User: The target is an AraC family transcriptional regulator from Bacteroidota.

Target sequence: MRDKVFYPSGVLSRYVKYYWTCAHDRDALEVMYPTGCVELCIDITDGATIRHRGSQSVPVPRLEVLGHWTIPTRATIKKGNTCLITRFQPFAGALFFPNPIAEFTNESIDLFDVLNKECSEFYNRLMEQPLLEQKVTVLEAFLVNRLERAQKNQEKIGLVEVLCHSISHQEDSFDMRRLAAETGFSVRYIQKLFQHYVGISPNSFHSVQRFNKSLQLVRSADMSLTNIAYECGYYDQAHFIREFKSYTGLTPSQLILQP

Starting minibinder: SKIEELKAMIREDIKKLNPINKKLYKSFFKAKVAEFNGHLDFLKDKYDNATSKEDKKKYKKHIDDLKDSFIQSLEELLQIIRTVIKKQ

Predicted starting complex, target first:
Amino acid sequence: MRDKVFYPSGVLSRYVKYYWTCAHDRDALEVMYPTGCVELCIDITDGATIRHRGSQSVPVPRLEVLGHWTIPTRATIKKGNTCLITRFQPFAGALFFPNPIAEFTNESIDLFDVLNKECSEFYNRLMEQPLLEQKVTVLEAFLVNRLERAQKNQEKIGLVEVLCHSISHQEDSFDMRRLAAETGFSVRYIQKLFQHYVGISPNSFHSVQRFNKSLQLVRSADMSLTNIAYECGYYDQAHFIREFKSYTGLTPSQLILQP
Amino acid sequence: SKIEELKAMIREDIKKLNPINKKLYKSFFKAKVAEFNGHLDFLKDKYDNATSKEDKKKYKKHIDDLKDSFIQSLEELLQIIRTVIKKQ
């Protein structure tokens, strides 16, 4: 099944990584791994996706906001379901929703519960468009309108953007005191910025980024688990396996053996 | 152009950073430029392949807006770098 990727235009280019479609050609039970980003997921096929978290199972709303996740979820997805997904920059989700972004952490939120009538008008207009590119145009108009309503502290936004980049591209172990020293800001100030703009701590953000790097290496199957652990900055293989399992519910070997 | 002026100023100010900050901000700056160039190339391709006058006008506006947004991003980065220089 081919997925399409679209790049953000205009002012959105700073805050949105990309839009993409996720289409399913069969019924599936899928594990949703943490992405390190806030996402807006729009069901454009009126599917009947069910999200499972522990013993709870709830319908996925047609306009779903996924905050930052630090645990796996599972979803029962029907054949033919297609979602149009906005993947925000890690620091940017806070600018598009009226609620504190930390309230969305490890949550799947129905956007209608947050925005009500604006959400209904947006969804109806989007679904009226026959072409996917036209749906993206409607989506971008909606996002621009949300961004225009946001209070924006450009200095703080710029700083958290640099911090997210630094944490995502570190090759050695993460140290909060080193990050503070490198940036010239206190540990407490950096933690407050992350709570406000990201919704998880700098340590949790680093752990998710490290996990995502390791997932890519596991899937490529080019390296031993020991080498993956050291390449990603885990203390040892046992630490890597434990963290990997916390994010996926599986060991790296079990994930490789999945069909 | 304003973008090239800001890039030059950022490159010069990065040289004033201590080695650790120099590596960090150089990496970040390179990533921001790469993202801009990728988005710009995408929009130019859309502009070049657009068959209607309306679509060409639309993509031209998107290109202009992308450039304005990037200028603002570079101005903010320059100010952050200057703040770091003062603190080190």

Reply: All structures and outcomes here come from computational prediction, not from measurement.

User: What happens on changing the binder's tyrosine 25 to phenylalanine and valine 84 to asparagine?

Reply: They lie in helices 2 and 3, respectively, with unknown contacts because the starting design has no reliable placement on the target. The variant ranks lower. It cannot be placed either, and the two effects cannot be separated.

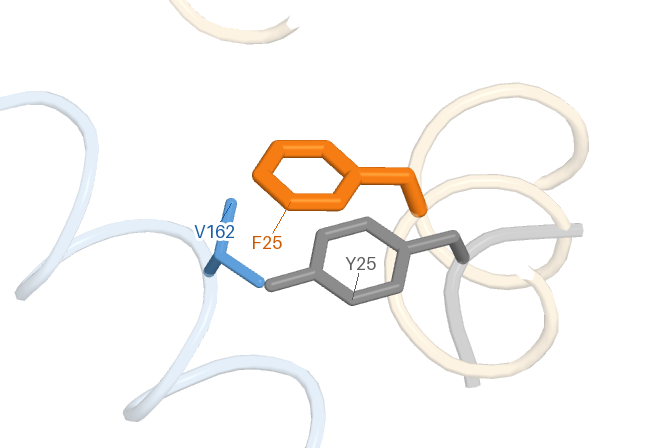
Tyrosine 25 to phenylalanine beside target Val162, with the old side chain gray, the new one orange and the target blue. Throughout, dashed lines are the polar contacts of just the one model drawn; some don't hold up in repeat predictions, and the text doesn't count them.

User: And tyrosine 25 to leucine alone?

Reply: Predicted binding is about unchanged from the start, and the docking remains uncertain.

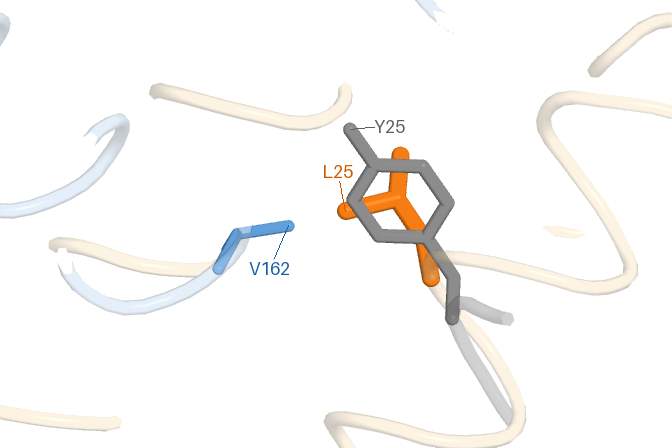
Tyrosine 25 to leucine, with target Val162.

User: What about tyrosine 25 to glutamate with phenylalanine 42 to isoleucine?

Reply: This helix 2 pair gives a poorer predicted binder. Losing aromatic rings might disturb packing, but there are no trustworthy contacts to check.

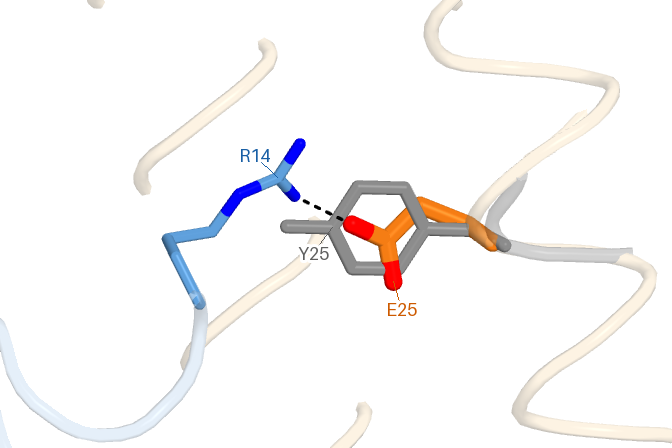
Tyrosine 25 to glutamate, with target Arg14 and the old binder overlaid on the new pose.

User: Alanine 31 to asparagine, also in helix 2?

Reply: It ranks about level with the start, again without a settled position on the target.

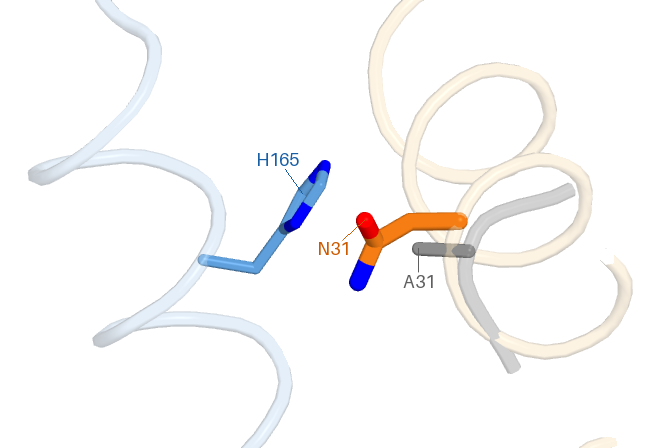
Alanine 31 to asparagine, with target His165.

User: How does histidine 62 to asparagine, in helix 3, fare?

Reply: Predicted binding is essentially unchanged, and the interface stays unresolved.

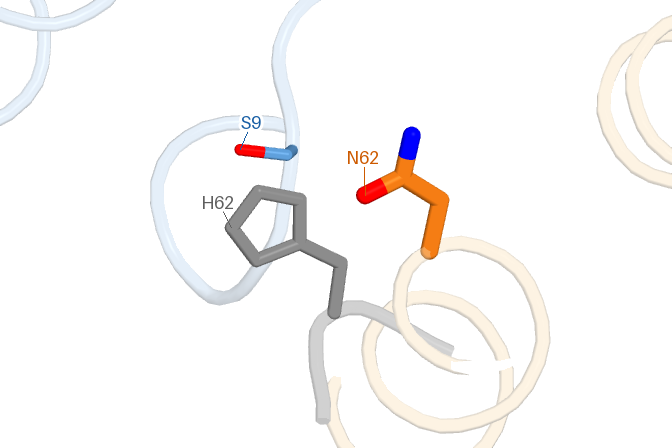
Histidine 62 to asparagine, with target Ser9.

User: And aspartate 65 to asparagine with isoleucine 80 to valine?

Reply: These helix 3 substitutions leave the ranking about the same and the placement doubtful. The starting design is still the current lead.

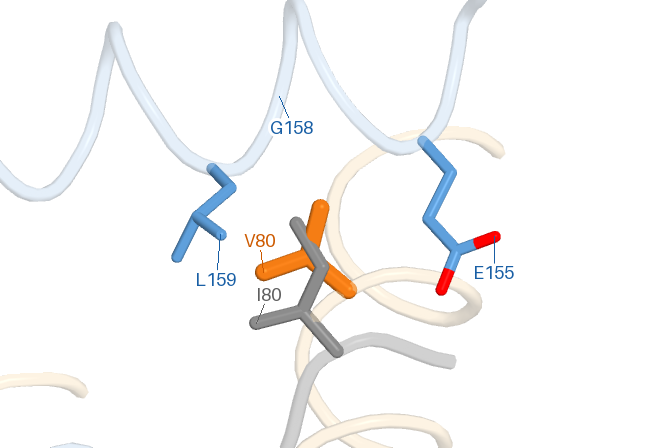
Isoleucine 80 to valine, with target Glu155, Gly158 and Leu159.

User: What does leucine 24 to histidine do?

Reply: Leu24 sits in helix 2, with no assignable partners. The variant ranks far higher and becomes the current lead. The binder now has a credible pose, with His24 resting against target Ser166 and Glu182. A polar side chain probably suits that hydroxyl and carboxylate better than a hydrocarbon does.

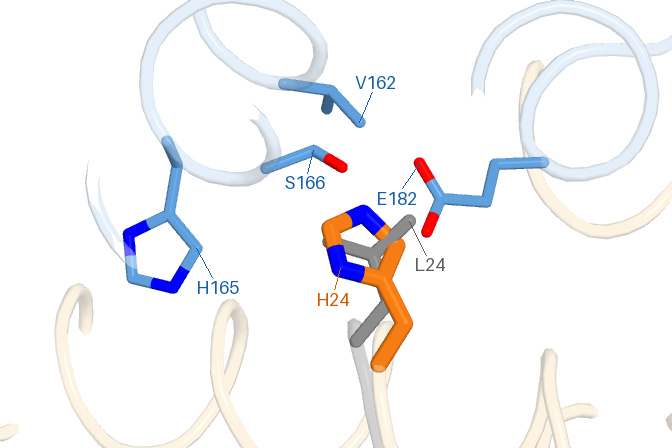
Leucine 24 to histidine, with target Val162, His165, Ser166 and Glu182.

User: Next, histidine 62 to serine with glutamate 76 to tryptophan?

Reply: In helix 3, His62 lies against target Ser9, and Glu76 forms a salt bridge with target Arg14. Predicted binding is greatly reduced, and the pose is no longer dependable. Putting a bulky ring in place of the arginine's polar partner is a plausible cause, though the serine may contribute.

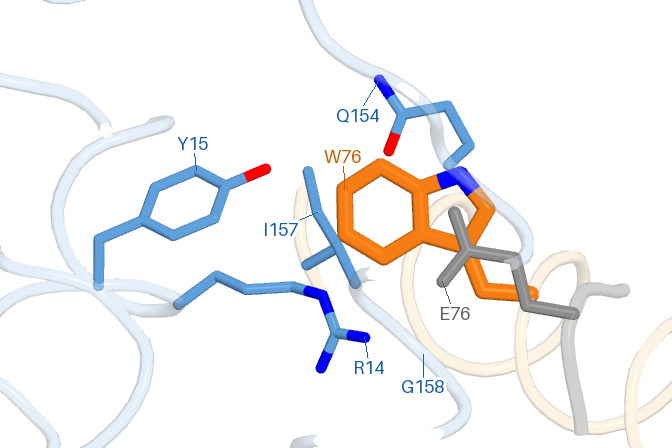
Glutamate 76 to tryptophan, with target Arg14, Tyr15 and Gly158.

User: How about glutamate 35 to alanine, tyrosine 59 to glutamate and glutamate 76 to leucine?

Reply: Glu35 in helix 2 and Tyr59 in helix 3 only graze target Gln89 and Glu133, respectively, while Glu76 pairs with target Arg14. This is a much poorer predicted binder, with no reliable docking. Suspicion again falls on a hydrophobic residue at position 76, but neither variant isolates it.

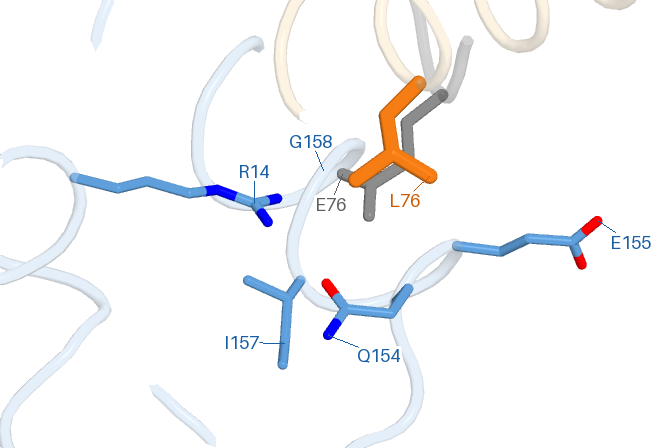
Glutamate 76 to leucine, with target Arg14, Gln154 and Gly158.

User: What of histidine 24 to leucine with histidine 62 to lysine?

Reply: His24 touches target Ser166 and Glu182, and His62 touches target Ser9. The variant ranks lower, so both histidines stay. Leu24 meets target Val162 and Ser166, and Lys62 hydrogen bonds to Ser9. Among other shifts, binder Tyr25 loses its hydrogen bond to the Glu182 backbone. The result fits a polar preference at position 24, although two residues change, and this variant does dock with leucine there.

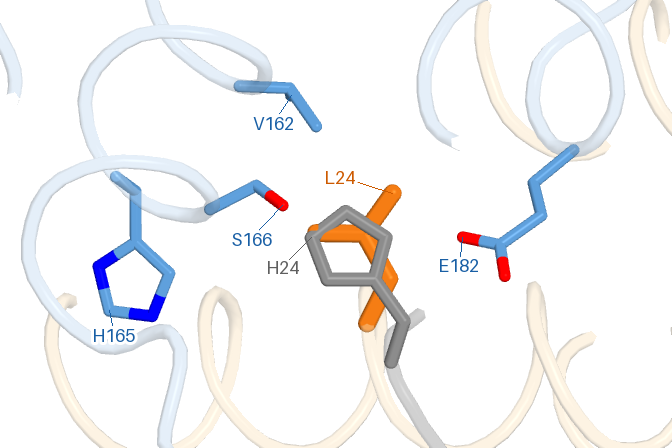
Histidine 24 to leucine, with target Val162, Ser166 and Glu182.

User: And histidine 62 to asparagine with serine 73 to alanine?

Reply: His62 contacts target Ser9, and Ser73, further along helix 3, leans on target Arg14. Predicted binding is improved, and both substitutions carry forward. Asn62 only brushes Ser9, while Ala73 keeps the Arg14 contact. Binder Asn21 and His24 gain hydrogen bonds to the target's Glu182 backbone and Ser166, respectively, as binder Tyr25 and Ser27 lose theirs to target Glu182 and His165.

Alanine may help by favoring the helix. However, Asn62 was neutral only in the unplaced starting design, so the credit remains unassigned.

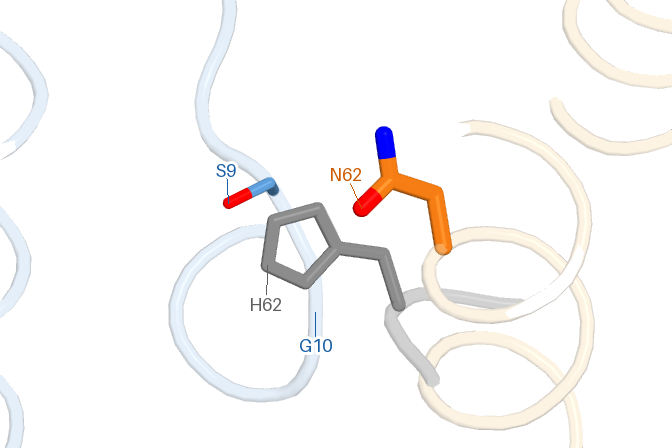
Histidine 62 to asparagine, with target Ser9 and Gly10.

User: What happens with tyrosine 25 to arginine?

Reply: Tyr25 lies against target Thr183 and hydrogen bonds to its backbone. The variant is expected to be a far weaker binder, and its placement becomes uncertain. A flexible, charged chain probably cannot reproduce the ring's packing and the position of its hydroxyl.

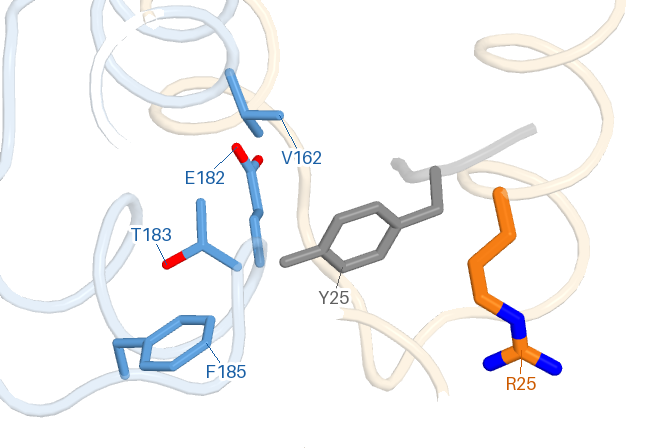
Tyrosine 25 to arginine, overlaid on the earlier design's pose, with target Val162, Glu182, Thr183 and Phe185.

User: And isoleucine 80 to leucine?

Reply: Ile80, in helix 3, nestles against target Gly158, Leu159 and Phe185. The variant ranks far lower than the current lead. Leu80 keeps Gly158 and Leu159 but loses Phe185. Helix 2 contacts also rearrange, with binder Tyr25 losing its hydrogen bond to target Thr183. Since these side chains differ only in branching, this hydrophobic patch seems to demand a particular shape.

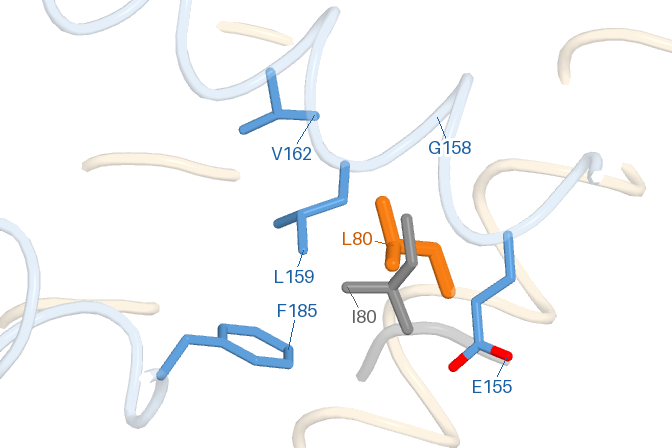
Isoleucine 80 to leucine, with target Gly158, Leu159 and Phe185.

User: How does glutamate 76 to glutamine fare?

Reply: Glu76 has its salt bridge to target Arg14 and a hydrogen bond to the target's Gly158 backbone. The variant is a better predicted binder and becomes the current lead. Gln76 hydrogen bonds to Arg14 and packs against Gly158, while binder Ser69 and Val84 pick up target Val11 and Gly184, respectively. The charge thus appears dispensable. A neutral amide may be easier to bury while still giving the arginine a partner.

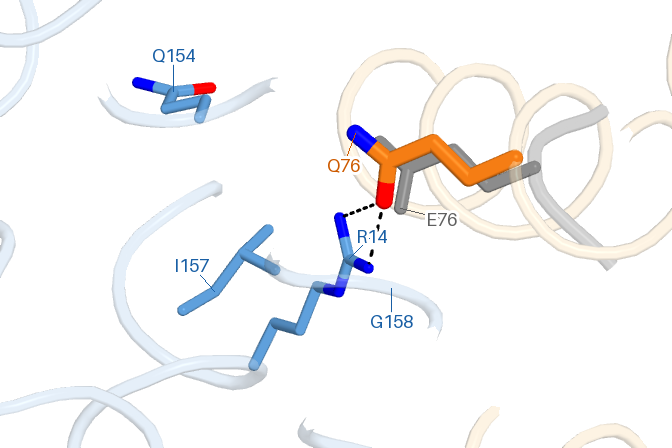
Glutamate 76 to glutamine, with target Arg14, Gln154, Ile157 and Gly158.

User: What about asparagine 21 to glutamine, histidine 24 to asparagine and histidine 39 to asparagine?

Reply: All are in helix 2. Asn21 hydrogen bonds to the backbone of target Ala181 and Glu182, His24 contacts target Ser166, Glu182 and Thr183, and His39 scarcely reaches target Ser13. The variant ranks higher and is kept.

Gln21 now rests on Glu182, Asn24 hydrogen bonds to both Ser166 and the Glu182 backbone, and Asn39 stays peripheral. Binder Ser27 also regains its hydrogen bond to target His165. The bridging by Asn24 could explain the gain, but it is not tested alone.

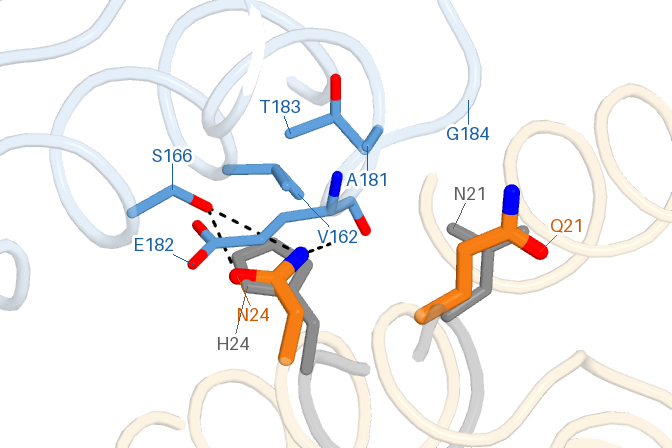
Histidine 24 to asparagine and asparagine 21 to glutamine, with target Ser166, Ala181, Glu182 and Thr183.

User: Which design is best overall?

Reply: That variant, which ranks far above the start and has a confidently predicted interface. It carries Gln21, Asn24, Asn39, Asn62, Ala73 and Gln76.

Final sequence: SKIEELKAMIREDIKKLNPIQKKNYKSFFKAKVAEFNGNLDFLKDKYDNATSKEDKKKYKKNIDDLKDSFIQALEQLLQIIRTVIKKQ

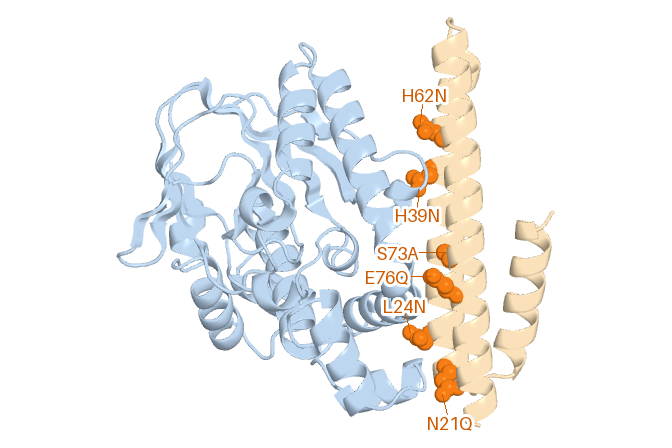
The final complex, with the target pale blue, the binder pale orange and side chains that differ from the start as orange spheres.

User: What does this target want from a binder?

Reply: The predictions favor an interface carried by helices 2 and 3. On helix 2, they favor a polar residue at position 24, facing target Ser166 and Glu182, and tyrosine at 25 against target Val162 and Thr183. Binder Phe28 also packs against target Val162 and His165, and binder Lys32 pairs with target Glu161, though neither position is varied.

On helix 3, they favor glutamine at 76 for target Arg14, with a small residue such as alanine at 73 alongside. Isoleucine at 80 fits target Leu159 and Phe185, and binder Thr83 and Val84 add packing around that phenylalanine.

The predictions argue against arginine at 25, leucine at 80 and, less certainly, leucine at 24 or hydrophobic residues at 76.